Researcher: Which surface does this nanobody cover? The target is a DUF3293 domain-containing protein from an Actinomycetes bacterium.

Target: MRVVPLKRWAKQQRGCISTVVSSRSDRRPSAEIVDEWRKTIVRVLVDGVEVPPRTLATSLSSVLHIVSAWNPYASAVSQHENDRASTSLLEEIRSRGIHFFPAYGHGYSSQYEEHGWCVVGMERAEAQALGREFAQIAIYEASSEGLLIVWCDDETTEVSLEH

Starting nanobody: QVKLEESGGGLVQAGGSLRLSCAASGSTSRLKFMGWFRQAPGKEREFVADINLKFGSTYYADSVKGRFTIYRDNYKNTVYLQMNSLKPEDTAVYYCNALRISIRQHYWGQGTQVTVSS

Backbone model:
């Protein structure tokens, strides 16, 4: 799977991202941005094949979490910072000895793409803490019941529309 | 709350070597990366190299791969940049950078001049 270069994406989205976050309450995206996240197409790459997260969760009889280290606090950063953060996230995942897969999300009607990692069998609280370690506002959680957006700082969730 | 002190810059002939040092002090326990950026006159600051302080993994800009090596002192919150086979285009002010990734806070040193004469 190939991603649209971040520089091209960031130029297209310049007016929507680029905020220095000063507090936890300032990290909540607008209802419009949350709606875009609910519409985001999320896929897990299993042996070169794209798989919907719910399908994989059902197949493995496990809860999955999808965590990204890109674009902290929904603010664009350089491709270098995104790549290094993503590598560091993978190192954290590997150090815990859990199964993982590459994952990505992209906009339903845009060229937006974001890379991350799908982890198998991690408890929600641990996945939330991992997201916070990498300055993420939310993560995805997949089960046989569907795909949720899970906020890293509380118990609030949103239902993804799935595609 | 994090202070970075660079040293080791100077004037060197093309093909020569220098070693830069950066010592971090203050509230350093949450830093994830330390590394180096550089800025030549009239150009934007550019990434050079960094190291993950927990796992030790390193990353280099293409322009310095194979010539520069970043490494750390496990006990003193100090990173080093060994610069070999220096070229005139390596002439720049080199800035130490530390990153607390959980809040994406960058810390910067004051910079040290490296000048490579041909």
């Amino acid at each position: 799977m190939r991603v649209v270069p971040l520089k091209r994406w960031a130029k297209q989205q310049r007016g929507c991202i680029s905020t220095v976050v000063s507090s936890r309450s300032d990290r909540r995206p607008s209802a419009e941005i949350v709606d875009e996240w609910r519409k985001t197409i999320v896929r897990v790459l299993v042996d070169g094949v794209e798989v919907p997260p719910r399908t994989l969760a059902t197949s493995l009889s496990s809860v999955l979490h999808i965590v990204s280290a890109w674009n902290p606090y929904a603010s664009a950063v350089s491709q270098h910072e995104n790549d290094r953060a993503s590598t560091s996230l993978l190192e954290e995942i590997r150090s815990r000895g859990i199964h993982f897969f590459p994952a990505y999300g992209h906009g339903y009607s845009s060229q937006y793409e974001e890379h991350g990692w799908c982890v198998v069998g991690m408890e929600r609280a641990e996945a939330q803490a991992l997201g916070r370690e990498f300055a993420q506002i939310a993560i995805y959680e997949a089960s046989s019941e569907g795909l949720l957006i899970v906020w890293c700082d509380d118990e609030t969730t949103e239902v993804s529309l799935e595609h | 709350q994090v202070k970075l002190e660079e040293s080791g810059g100077g004037l060197v002939q093309a093909g020569g070597s220098l070693r830069l040092s950066c010592a971090a002090s203050g509230s350093t326990s949450r830093l994830k990366f330390m590394g180096w950026f550089r800025q030549a006159p009239g150009k934007e600051r550019e990434f050079v190299a960094d190291i993950n302080l927990k796992f030790g993994s390193t990353y280099y800009a293409d322009s310095v791969k194979g010539r520069f090596t970043i490494y750390r002192d496990n006990y003193k919150n100090t990173v080093y940049l060994q610069m070999n086979s220096l070229k005139p285009e390596d002439t720049a002010v080199y800035y130490c950078n530390a990153l607390r990734i959980s809040i994406r806070q960058h810390y910067w040193g004051q910079g040290t001049q490296v000048t490579v004469s041909s």

Modeller: Mostly a helical face running from the target's His80 to Ser95, plus a patch around Glu133 and Phe134. Numbering is sequential along each chain, without an antibody scheme. All structures and binding outcomes here are computed, not measured.

Researcher: The binder's Phe55, in CDR2, rests on the target's Glu91, Glu92 and Ser95, while its Thr58 grazes Arg84 and its Leu99 grazes Glu81. Is F55L+T58S+L99A a predicted improvement or regression?

Modeller: A large regression, with no reliable docking arrangement. All three side chains shrink, which may cost packing, but their effects can't be separated.

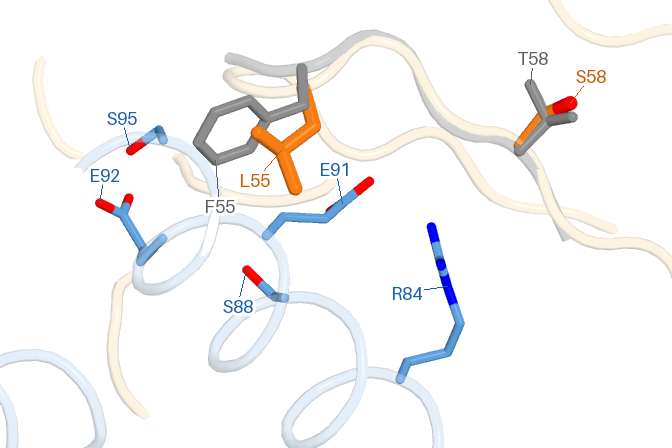
F55L and T58S are overlaid on the earlier pose near the target's Arg84, Glu91 and Glu92, with old side chains gray, new ones orange and target residues blue. In every panel, a dashed line is a polar contact in that particular model; a bond that most other predictions lack is treated as absent in the text.

Researcher: The binder's Asp50, in CDR2, forms a salt bridge with the target's Arg84. What does D50Y do to predicted affinity?

Modeller: It falls steeply, and the pose becomes uncertain. Tyrosine is bulky and neutral, so it presumably can't replace a carboxylate facing arginine.

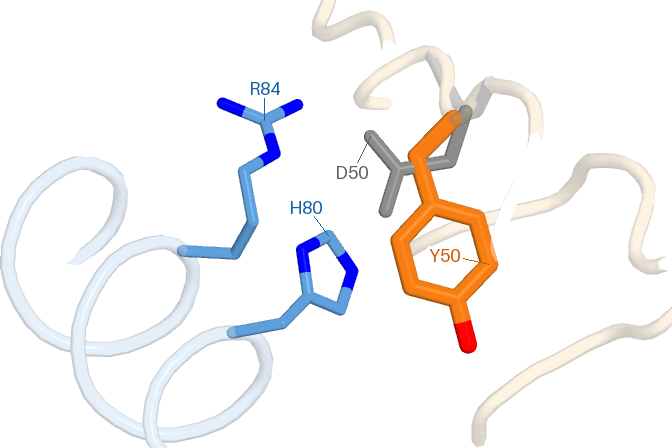
D50Y is overlaid on the earlier pose beside the target's His80 and Arg84.

Researcher: The binder's Leu31, in CDR1, has no lasting contact. In CDR3, Leu99 grazes Glu81, and Ser102 lies against Glu133, its backbone hydrogen-bonding to Tyr73. Would L31I+L99F+S102R hurt the modelled grip?

Modeller: No, it improves it, and this mutant becomes the incumbent. Phe99 settles against Glu81, and Arg102 pairs with Glu133, though close to the target's like-charged Arg132. Ile31 still makes no lasting contact. The binder's Arg104 moves from Pro72 to Ala135, while Lys32 loses its bridge to Glu133 and Ser57 its backbone bond to Arg84. The new packing and charge pairing may both help, but this mutant can't apportion credit.

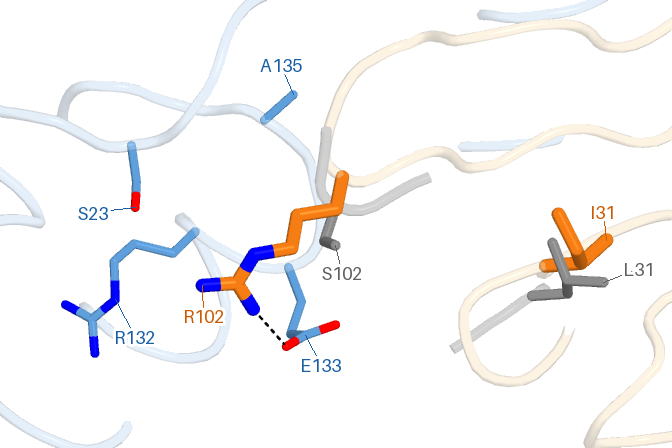
S102R and L31I are shown with the target's Arg132, Glu133 and Ala135.

Researcher: The binder's Ile103, in CDR3, has no regular partner on the target. Is predicted binding preserved, improved or reduced by I103T?

Modeller: Reduced. Threonine finds no partner either. Lys32 regains Glu133 and Arg104 leaves Ala135, so the effect may be indirect, through the loop's shape.

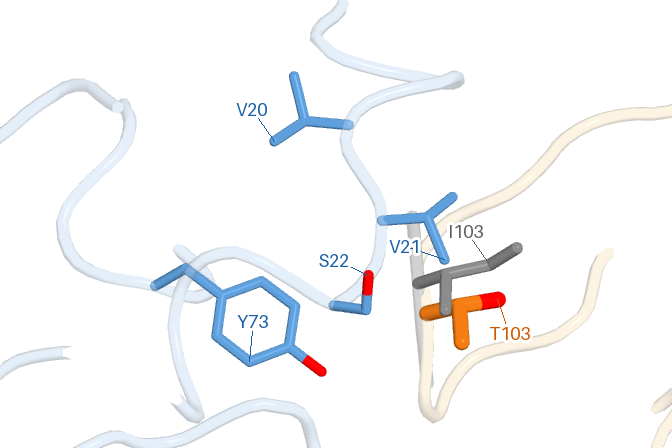
I103T is shown near the target's Val20, Val21 and Tyr73.

Researcher: The binder's Phe33, in CDR1, covers Arg84 and Ser88. In CDR2, Ser57 hydrogen-bonds to Glu91 and Tyr59 leans on Arg84. Does F33S+S57N+Y59L bring stronger predicted binding?

Modeller: No, it weakens greatly, leaving no dependable pose. Removing aromatic rings from around Arg84 is a plausible cause, though Ser57 changes too.

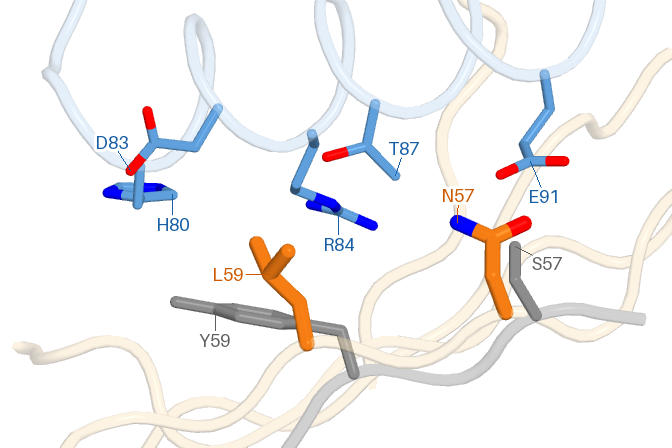
Y59L and S57N are shown with the target's His80, Arg84 and Glu91.

Researcher: The binder's Lys32, in CDR1, makes a salt bridge with Glu92. K32N: keep or toss?

Modeller: Keep; predicted binding improves, giving a new incumbent. Asn32 has no persistent contact, so the contacts don't explain the gain. The bridge appears dispensable, perhaps because the binder's Lys54 also pairs with Glu92.

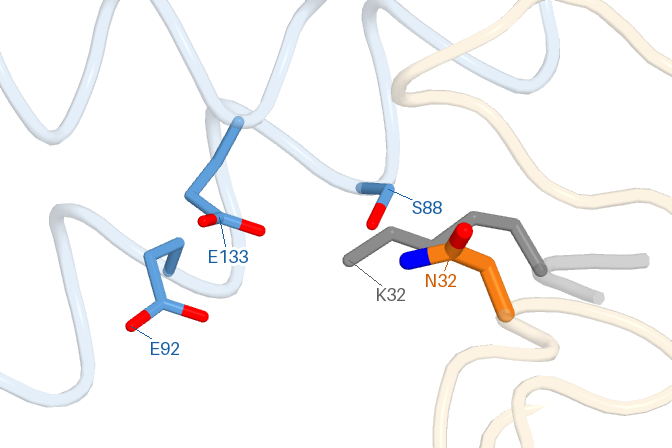
K32N is shown near the target's Ser88, Glu92 and Glu133.

Researcher: The binder's Phe99 sits against Glu81. Is F99M an improvement or a regression on the incumbent?

Modeller: A predicted regression. Methionine only brushes Glu81, and the binder's Ile101 loses Ala85. Gains elsewhere, from Asn52 to Ser88, Arg102 to Tyr73 and Arg104 to Pro72, don't compensate. A flat, rigid ring probably fills this space better than a flexible chain.

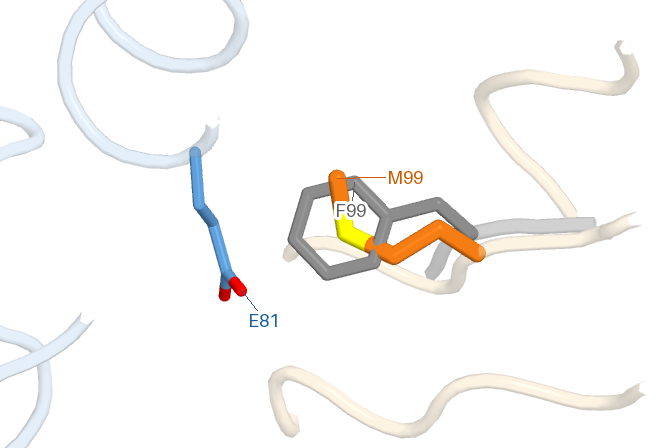
F99M is shown beside the target's Glu81.

Researcher: The binder's Asp50 bridges to Arg84, Tyr59 leans on that arginine, and Phe55 covers Glu91, Glu92 and Ser95. How does predicted affinity respond to D50T+F55I+Y59V?

Modeller: It drops sharply, and no convincing complex emerges. A charge and two rings go at once, and any of those losses could be responsible.

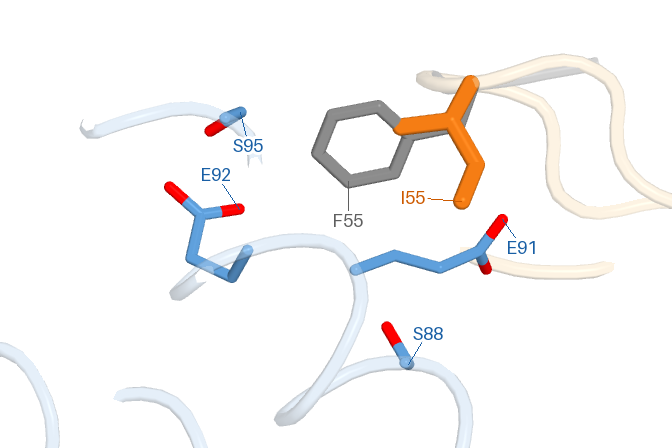
F55I is overlaid on the earlier pose near the target's Glu91, Glu92 and Ser95.

Researcher: The binder's Arg100, in CDR3, makes no sustained contact with the target. Would R100E hurt the grip?

Modeller: No, it is predicted to improve it, so this becomes the incumbent. Glu100 makes no sustained contact either, but the binder's framework Phe37 now meets Val77, and Arg102 is no longer close to Arg132. Reversing the charge may settle an arginine-rich loop and ease that repulsion.

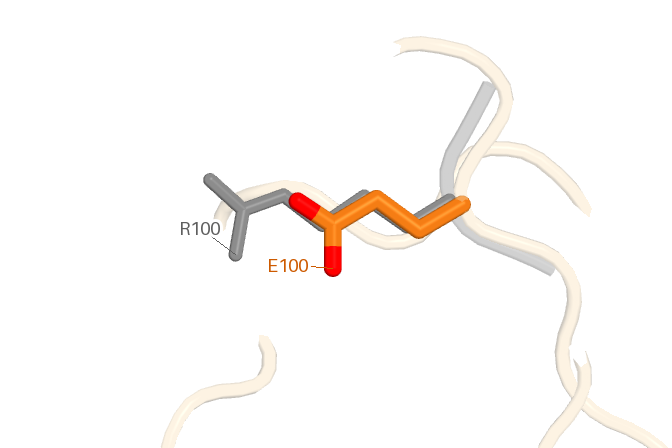
R100E is shown with no target residue close enough to draw.

Researcher: The binder's Phe99 still rests on Glu81. Is predicted binding preserved, improved or reduced by F99L, which restores the starting residue?

Modeller: Greatly reduced. Leucine hardly reaches Glu81, and Phe37 loses Val77. This isolates position 99: since methionine also falls short, the ring itself seems to matter.

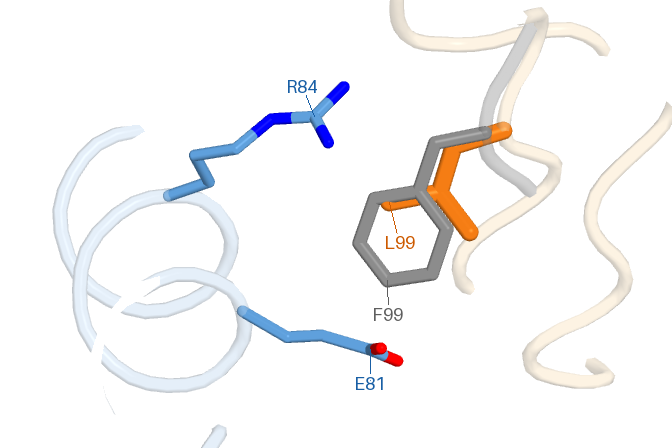
F99L is shown with the target's Glu81 and Arg84.

Researcher: The binder's Asp50 now hydrogen-bonds to His80, besides nestling against Arg84 and bridging to it. Does D50L strengthen predicted binding?

Modeller: No, it weakens markedly, with no trustworthy pose. Leucine has a similar branched shape but offers neither charge nor hydrogen bonds, suggesting that shape alone is insufficient.

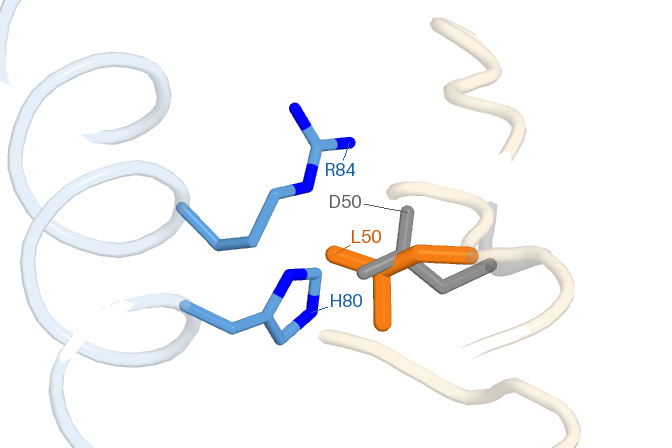
D50L is overlaid on the earlier pose beside the target's His80 and Arg84.

Researcher: And D50Q, replacing the same partner of His80 and Arg84: keep or toss?

Modeller: Toss; predicted binding is much worse, and the placement is uncertain. Glutamine can hydrogen-bond but is longer and neutral, so polarity alone seems insufficient too.

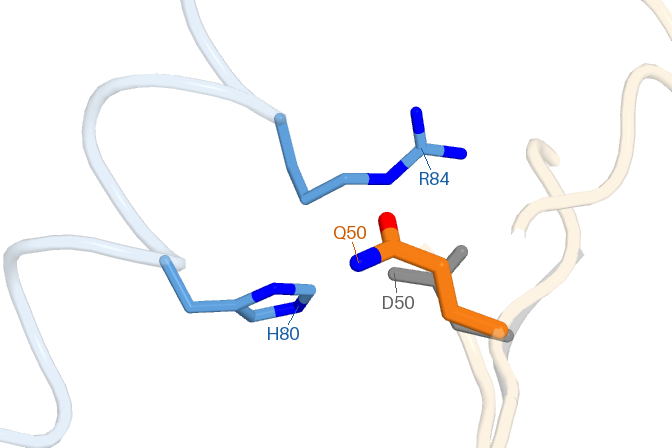
D50Q is overlaid on the earlier pose next to the target's His80 and Arg84.

Researcher: With Asp50 holding His80 and Arg84 in this incumbent, is D50Y an improvement or a regression?

Modeller: Again a large predicted regression, without a settled pose. The changes carried forward don't rescue it. Every replacement tried here removes the negative charge, the likeliest common cause.

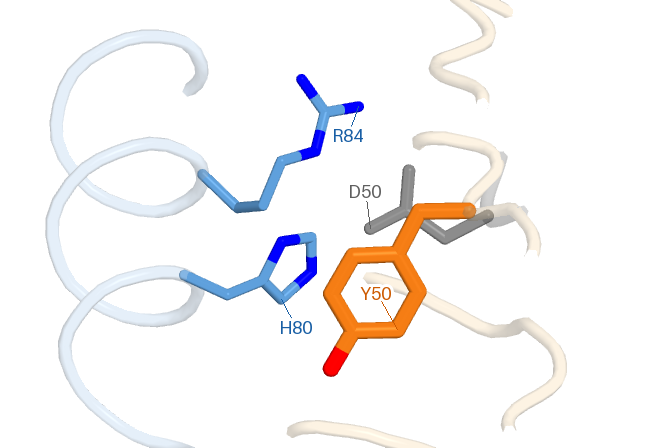
D50Y is overlaid on the incumbent's pose by the target's His80 and Arg84.

Researcher: The binder's Lys54, in CDR2, bridges to Glu92, and Tyr59 lies against His80 and Arg84. Arg104, in CDR3, bridges to Glu81, touches Ala135 and hydrogen-bonds to the backbone of Ala69 and Phe134. What happens to predicted affinity with K54E+Y59F+R104I?

Modeller: It falls a long way, and the binder can't be placed reliably. Glu54 would face a like charge, isoleucine can't make arginine's polar bonds, and Phe59 lacks the hydroxyl. Their shares are unknown.

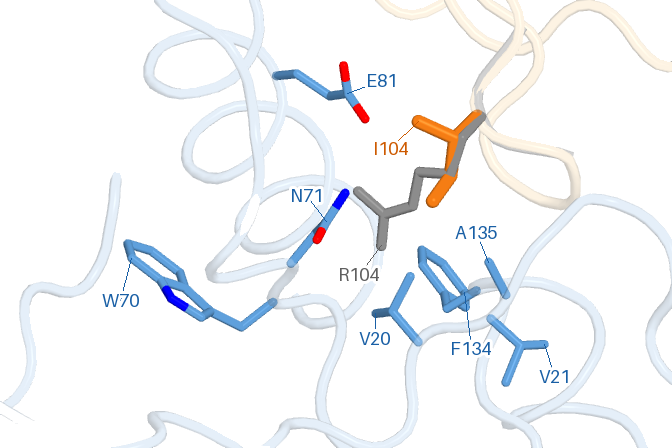
R104I is overlaid on the earlier pose near the target's Glu81, Phe134 and Ala135.

Researcher: The binder's Phe33 covers Arg84 and Ser88, Phe55 covers Glu91, Glu92 and Ser95, and Ser57 hydrogen-bonds to Glu91. Would F33L+F55L+S57V hurt the modelled grip?

Modeller: Yes, severely, with no credible pose remaining. Leucines may cover the helix less well than rings, and valine has no hydroxyl for Glu91, but no single change is isolated.

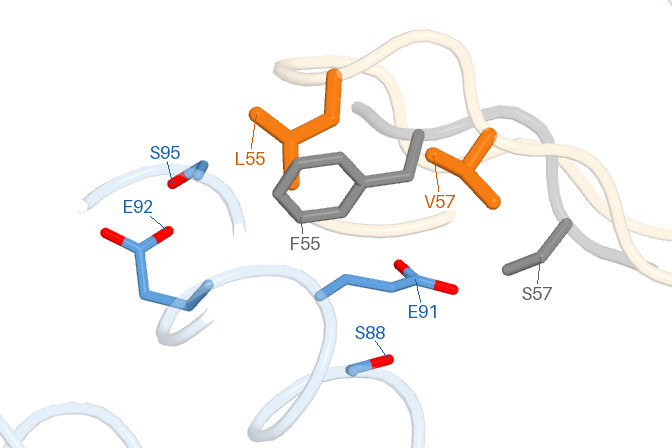
F55L and S57V are shown with the target's Ser88, Glu91, Glu92 and Ser95.

Researcher: Which design is best overall?

Modeller: The one carrying L31I+K32N+L99F+R100E+S102R. Its predicted binding is far better than the start's, and its interface is modelled with confidence.

Final nanobody: QVKLEESGGGLVQAGGSLRLSCAASGSTSRINFMGWFRQAPGKEREFVADINLKFGSTYYADSVKGRFTIYRDNYKNTVYLQMNSLKPEDTAVYYCNAFEIRIRQHYWGQGTQVTVSS

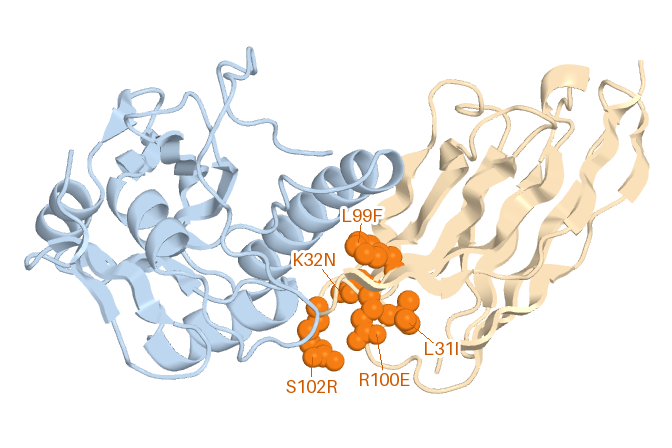
The whole final complex shows the target in pale blue, the binder in pale orange and the changed side chains as orange spheres.

Researcher: What does this target want from a binder?

Modeller: Most clearly, the predictions favor aspartate at binder position 50, facing Arg84 and His80, and phenylalanine at 99, against Glu81. They also favor asparagine over lysine at 32, glutamate over arginine at 100 and isoleucine over threonine at 103, although none of those favored residues holds a steady contact.

Support for the binder's Phe33, Phe55 and Tyr59 along the helix, Lys54 and Ser57 at Glu92 and Glu91, Arg102 at Glu133 and Arg104 at Glu81 comes only from combined changes. The predictions argue against a neutral residue at 50, an aliphatic one at 99, and stripping several rings from the helical face at once.